Interviewer: The starting design is a nanobody against the FAD assembly factor SdhE from a Deltaproteobacteria bacterium.

Target: MDEERDIIIKKIRFHASKRSSLELELVLNRFLDRCLESFDCDELLSVEKLLSVDDLELSKAIFRKKSPPVEMEHGLWQRILDSIYEDE

Starting nanobody: QVQLQESGGGLVQAGGSLRLSCAASERRVVIFAMGWFRQGPGKEREFAAAIDFIFGDTYYADSVKGRFTISRDNDKNTVYLQMNSLKPDDTAVYYCAARARLRGDDILRPEGVDYWGQGTQVTVSS

Folding the sequences together gives this model.
Amino acid sequence: MDEERDIIIKKIRFHASKRSSLELELVLNRFLDRCLESFDCDELLSVEKLLSVDDLELSKAIFRKKSPPVEMEHGLWQRILDSIYEDE
Amino acid sequence: QVQLQESGGGLVQAGGSLRLSCAASERRVVIFAMGWFRQGPGKEREFAAAIDFIFGDTYYADSVKGRFTISRDNDKNTVYLQMNSLKPDDTAVYYCAARARLRGDDILRPEGVDYWGQGTQVTVSS
């Protein structure tokens, strides 16, 4: 197990929990709970960068289904949106 | 489970006003939108008004635009419907509606509603 991977995952979880919007926090945690363990290191870095985006821009990207607000690996953004919008 | 509690219905003369309110009982469930549908005598349940909790956007059926105003209490899952210039055609049971899931139709359609209130009667006499 990679200690650097664990550190990145903890940072991702921390930033997801520090949102001022309850709706954004909920959907981010849903996505992380479903997908985070499956990501490789490059994808984890991309997710960390995504979570540095402010709440308004991130909410627009997610809830209005716009382009990713940061550069991402091909298909990653769609996987994120699919995980958020998957029926329970 | 989320329970929606409506209040404010009643009998009013044409041209009058009423204010409906609806509160969601469970605070730990994140509500993404709330709104109102209505069902008049012999009619299908139809959309009246809604407010989105993410961006605060409001939506109205054409039949109520300019007369009805939907608003939200901050920090609470409570919405209000101010109904002005009421007409006999506004007579209906008004149902509070809430959306707690992202997938599916939006709250402008019955299929996009996750929780319904029991309804409150509004009667507009001539």

How does it sit?

Designer: Its CDR loops cover a largely helical patch. Binder F32, I54, F55 and L102 surround target F63, while binder V30 rests against target E23 and L26. Binder D57 and R103 form salt bridges with target R64 and D87, respectively. Numbering is sequential along each chain, without an antibody scheme. All structures and effects here are a structural model's predictions, plausible but unmeasured.

Interviewer: With V to L at position 30, F to Y at 32 and F to Y at 55, is the binder stronger or weaker?

Designer: Much weaker, by prediction. Binder V30 and F32 originally share target E23 and L26, and F55 lies across target S59, K60, F63 and R64. The variant has no reliable pose. Extra bulk or buried hydroxyls could be responsible.

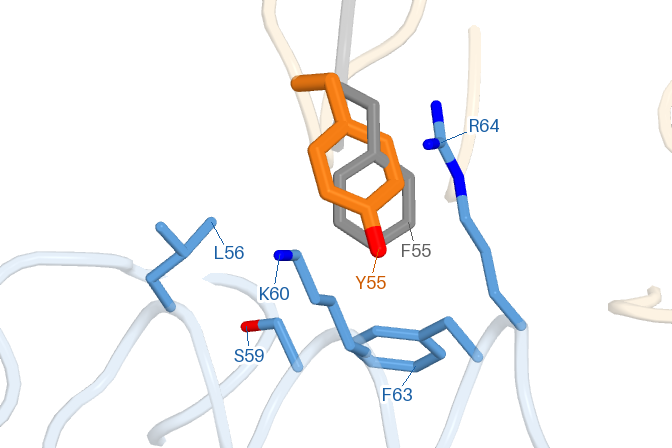
F to Y at position 55, old side chain gray and new orange, with target S59, K60, F63 and R64 in blue. These views use one predicted model apiece and draw its polar contacts as dashes; the text follows the consensus of the predictions, so the two can differ.

Interviewer: Evaluate I to L at position 31 with F to V at 53.

Designer: Predicted affinity falls sharply. Both original residues only graze target E23, so their contacts don't explain why the placement becomes uncertain. They may support the loops' shapes.

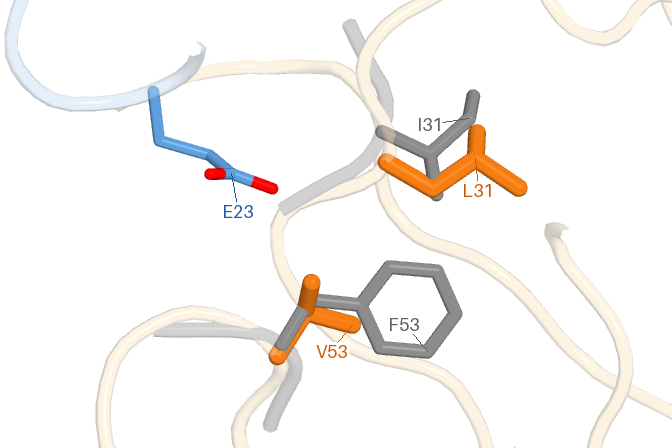
F to V at position 53 and I to L at 31, beside target E23.

Interviewer: Does it bind better with I to F at position 31, F to S at 32 and L to I at 102?

Designer: No, far worse in the model, with no dependable pose. Binder F32 and L102 both meet target V27 and F63. Small, polar serine probably covers that greasy surface poorly, though its effect isn't isolated.

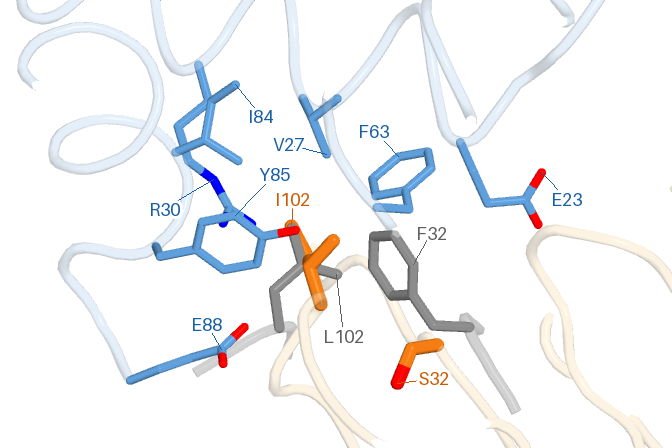
L to I at position 102 and F to S at 32, near target E23, V27, F63 and Y85.

Interviewer: Stronger or weaker with V to N at position 30, D to R at 57 and L to F at 102?

Designer: Much weaker, as computed, and the pose is unresolved. Arginine would turn the salt bridge with target R64 into a meeting of like charges, while asparagine would bring polarity beside target L26.

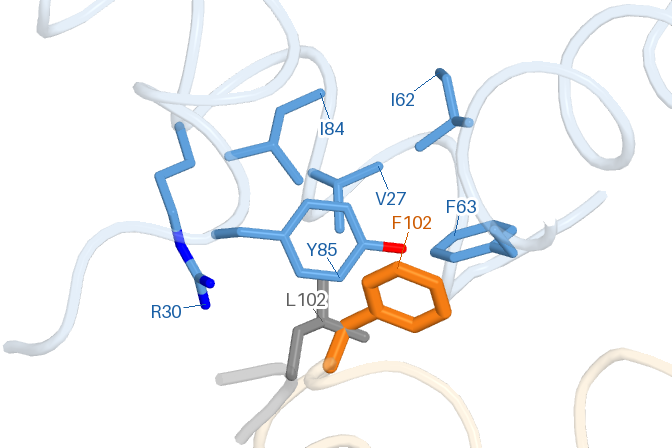
L to F at position 102, laid onto the earlier pose, with target V27, F63, I84 and Y85.

Interviewer: What does V to L at position 30 alone do to affinity?

Designer: Predicted affinity decreases. Valine fits against target E23 and L26, but with leucine the model cannot place the binder reliably. Both are hydrophobic, so size or branching seems to matter.

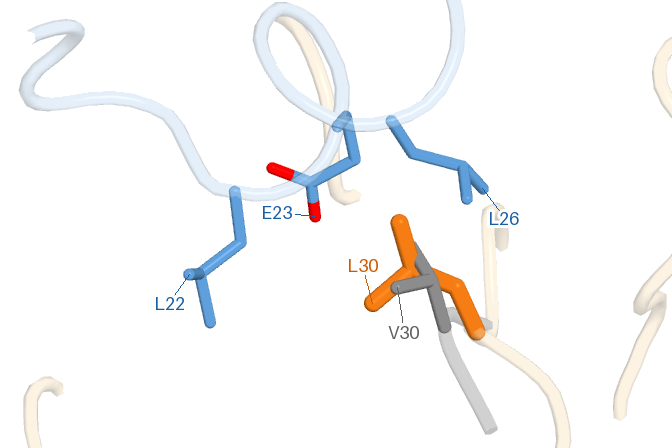
V to L at position 30, with target L22, E23 and L26.

Interviewer: Is binding better with I to L at position 31, F to D at 32 and L to Q at 102?

Designer: No, it is expected to be far worse, and no clear pose emerges. Two hydrophobic partners of target V27 and F63 become polar, and aspartate may also repel target E23.

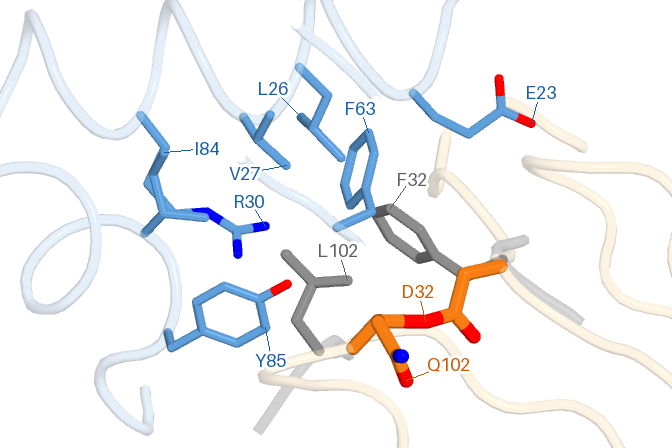
L to Q at position 102 and F to D at 32, laid onto the earlier pose, with target E23, V27 and F63.

Interviewer: Would you call A to D at position 100 with G to S at 104 stronger or weaker?

Designer: Stronger, by prediction, and this variant becomes the incumbent. Neither original residue holds a steady target contact, nor does D100. Binder S104 now leans on target Y85 and hydrogen-bonds to target E88 through backbone and side chain. That suggests a role for serine, but the swaps come together.

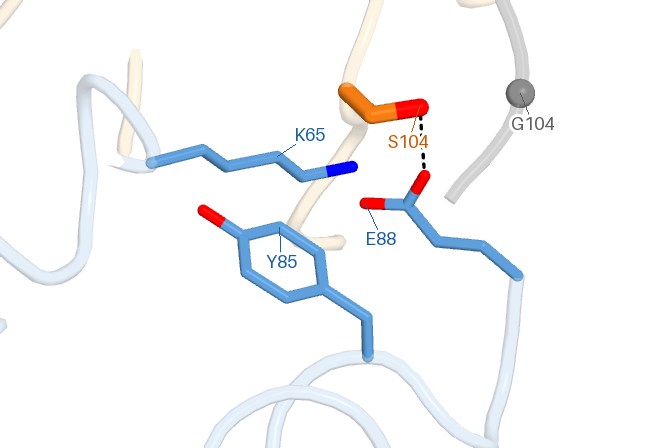
G to S at position 104, the old binder laid onto the new pose, with target K65, Y85 and E88.

Interviewer: Evaluate I to R at position 54 with L to F at 102.

Designer: Computed affinity drops steeply, leaving no trustworthy pose. Both incumbent residues touch target F63, where a charge or a larger ring may be hard to accommodate.

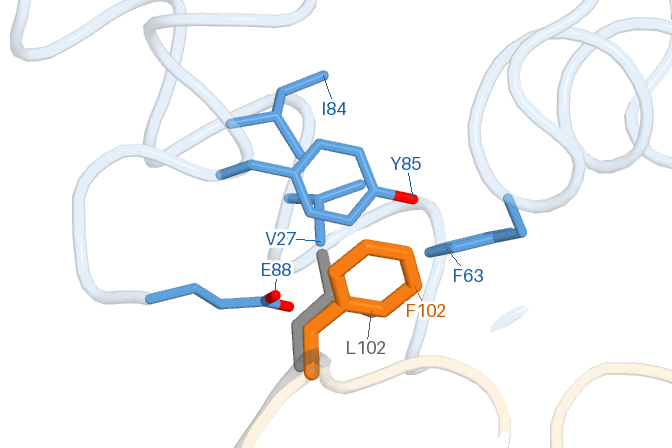
L to F at position 102, laid onto the earlier pose, with target V27, F63, I84 and Y85.

Interviewer: Does L to V at position 102 give better binding?

Designer: Yes, better in the model, and it carries forward. Valine keeps leucine's contacts with target F63 and Y85, adds target I84, and makes a backbone-to-backbone hydrogen bond with target E86. Binder R101 also meets E86, and S104 now bonds to target D87. The shorter side chain probably lets the loop settle against the target's tail.

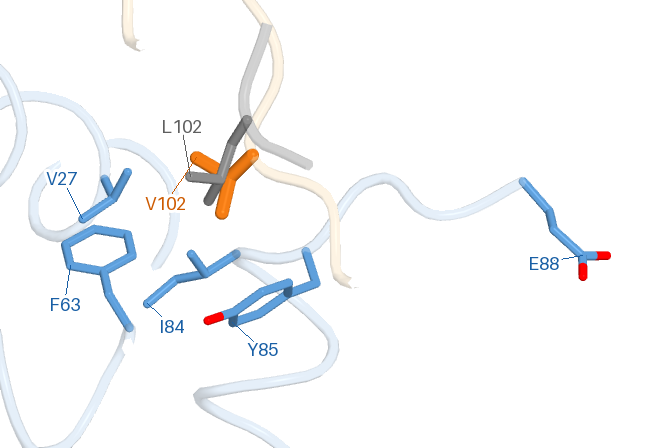
L to V at position 102, with target V27, F63, I84 and Y85.

Interviewer: Stronger or weaker with F to L at position 53, F to Y at 55 and D to G at 105?

Designer: Much weaker is the prediction, with the placement in doubt. Binder F53 and D105 only brush the target, whereas F55 sits against the helix bearing target F63. A hydroxyl might disturb that fit, or glycine might loosen CDR3.

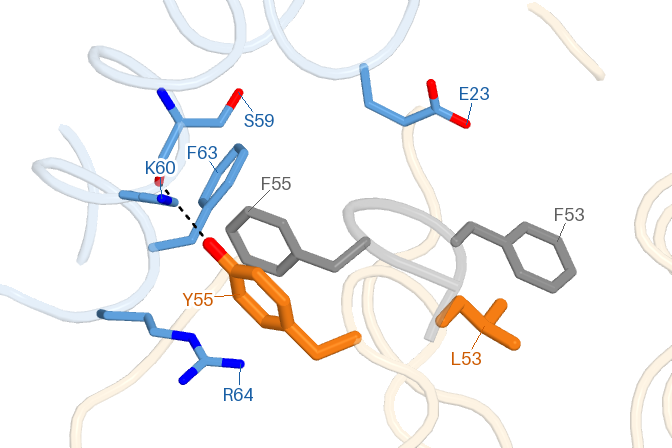
F to Y at position 55 and F to L at 53, with target E23, S59, K60, F63 and R64.

Interviewer: How does affinity respond to V to R at position 102 and S to T at 104?

Designer: Modelled affinity decreases greatly, and the pose is unreliable. Valine's place among target F63, I84 and Y85 seems ill suited to a long, charged chain. Threonine's methyl could also hinder the bonds serine makes to target D87.

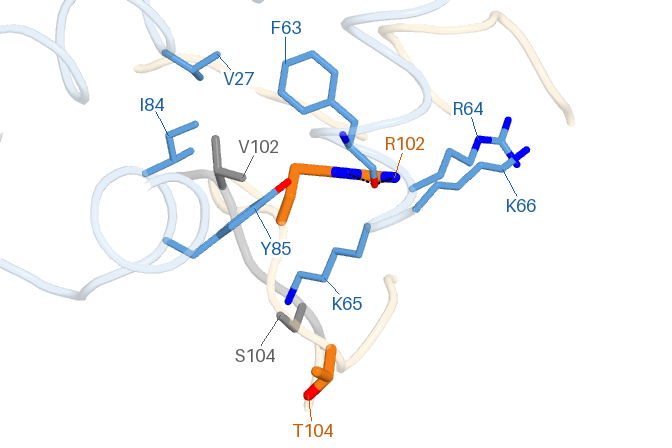
V to R at position 102 and S to T at 104, with target V27, F63, I84 and Y85.

Interviewer: Does it bind better with F to Y at position 55 and S to L at 104?

Designer: No, far worse as predicted, without a settled pose. Leucine lacks the hydroxyl that bonds to target D87. Tyrosine beside target F63 is again suspect, but again has company.

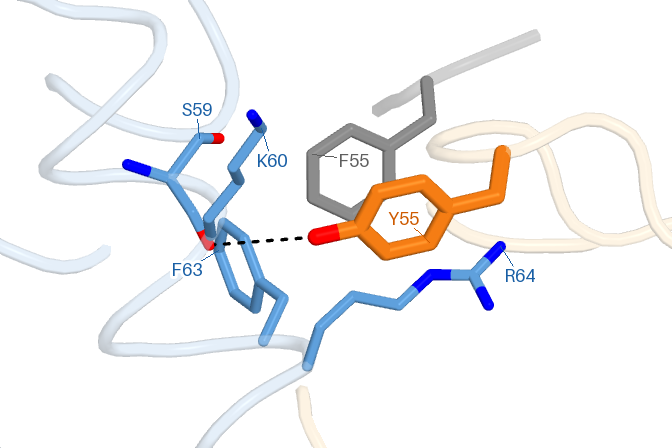
F to Y at position 55, with target S59, K60, F63 and R64.

Interviewer: With F to K at position 53 and R to G at 101, stronger or weaker?

Designer: Much weaker in the model. Lysine, like phenylalanine, only skims target E23. Glycine gives up arginine's packing against target E86 and merely grazes target E88. Although binder F32 regains target F63, V102 loses target I84 and its bond to E86, and S104 loses its backbone bond to target D87. A more flexible CDR3 may be letting go.

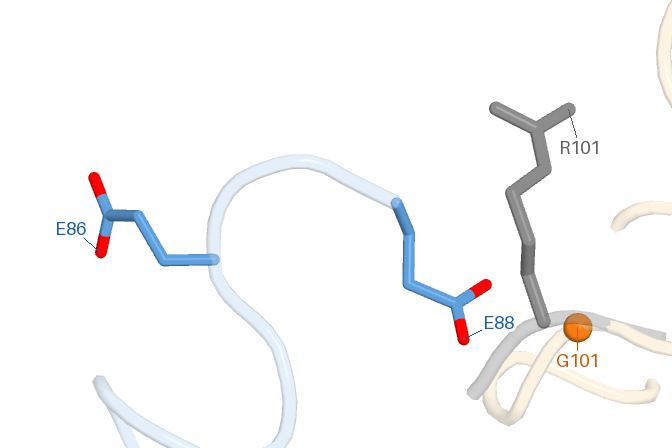
R to G at position 101, with target E86 and E88.

Interviewer: Evaluate I to V at position 31, F to L at 32 and A to E at 33.

Designer: Predicted affinity increases, making this the incumbent. Position 31 still just brushes target E23, and 33 has no steady contact either way. L32 keeps target E23 and V27 but drops L26. Elsewhere, binder F53 packs against target E23, framework R72 forms a salt bridge with it, and D100 gains a backbone hydrogen bond to target R30. The swaps may together reseat the binder.

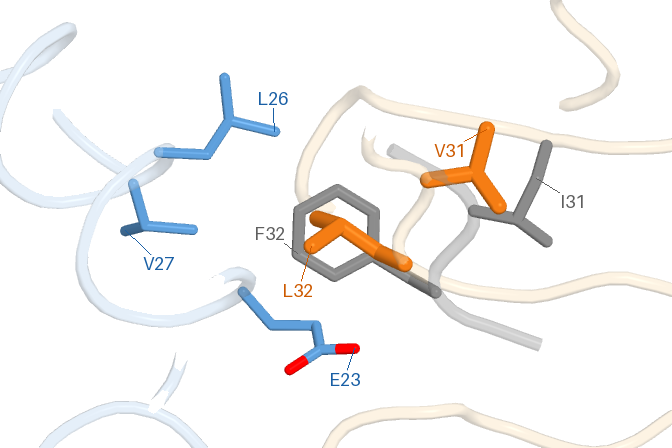
F to L at position 32 and I to V at 31, with target E23, L26 and V27.

Interviewer: Is binding better with D to N at position 52, F to L at 55 and V to L at 102?

Designer: No, it is computed to be far worse. Position 52 has no steady contact before or after. L55 keeps target S59 and R64 but loses K60 and F63, perhaps for want of a broad ring. L102 loses target I84, and the incumbent's salt bridge from D100 to target R30 disappears.

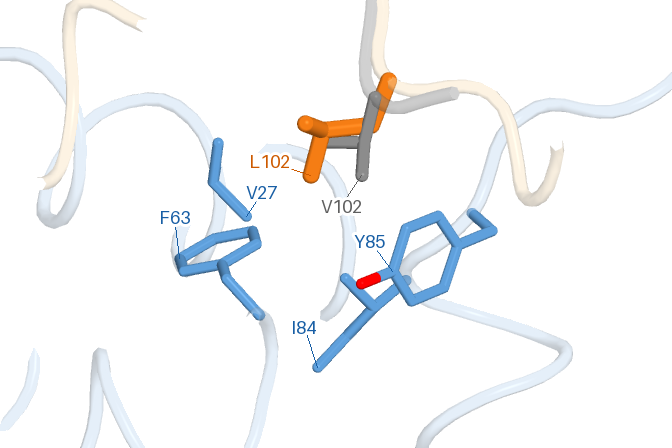
V to L at position 102, with target V27, F63, I84 and Y85.

Interviewer: Stronger or weaker with D to N at position 100 and V to L at 102?

Designer: Weaker, by prediction. Neutral asparagine keeps the backbone bond to target R30 but cannot form the salt bridge. Leucine loses target V27 and I84, and binder F55 slips off target K60. Both charge and fit may contribute.

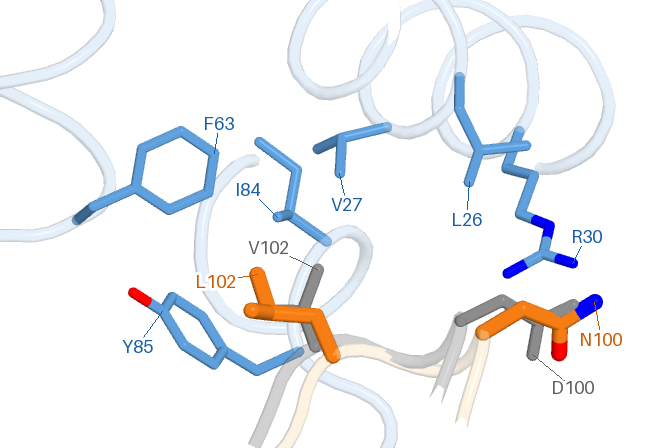
V to L at position 102 and D to N at 100, with target V27, R30, F63 and I84.

Interviewer: What is the effect of V to W at position 31, I to E at 54 and S to F at 104?

Designer: Expected affinity falls greatly, with no convincing pose. Glutamate replaces a hydrophobic partner of target F63, and phenylalanine removes the hydroxyl bonding to target D87. Either could hurt, as could tryptophan's bulk.

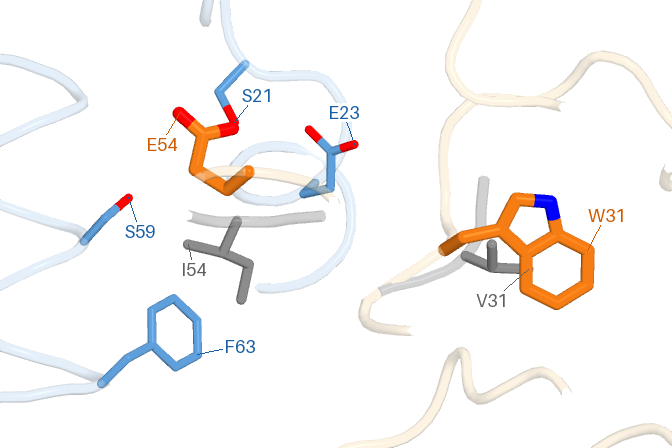
I to E at position 54 and V to W at 31, laid onto the earlier pose, with target S21, E23, S59 and F63.

Interviewer: Which design comes out best?

Designer: The one carrying V31, L32, E33, D100, V102 and S104, which is predicted to bind far better than the start.

Final nanobody: QVQLQESGGGLVQAGGSLRLSCAASERRVVVLEMGWFRQGPGKEREFAAAIDFIFGDTYYADSVKGRFTISRDNDKNTVYLQMNSLKPDDTAVYYCAARDRVRSDDILRPEGVDYWGQGTQVTVSS

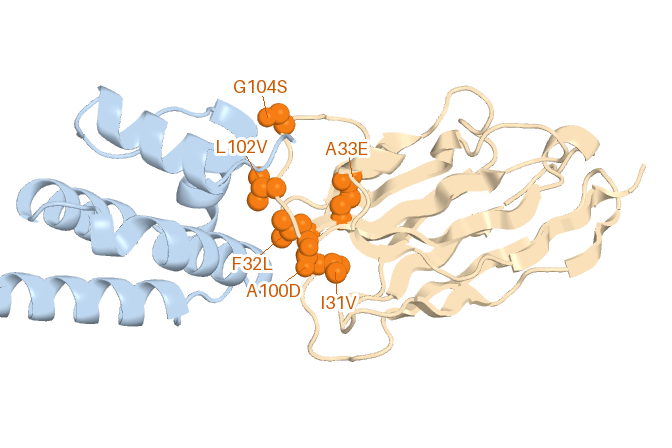
The final complex, target pale blue and binder pale orange, with side chains that differ from the start as orange spheres.

Interviewer: What does this target want from a binder?

Designer: The predictions favor closely fitted hydrophobic groups around target F63: binder I54, the ring of F55, and a compact valine at 102, the only improvement isolated to one swap. Binder V30 and L32 cover the helix bearing target E23, with valine preferred to leucine at 30.

Around that core, they favor complementary charges: binder D57 with target R64, R72 with target E23, D100 with target R30, and R101 with target E86, despite the like charge of target R34 nearby. A small hydroxyl at binder 104 suits target D87.

They disfavor variants that put polar or charged groups at binder 32, 54 or 102, enlarge 102 or 104, or replace F53 or F55, though most of those warnings rest on combined swaps.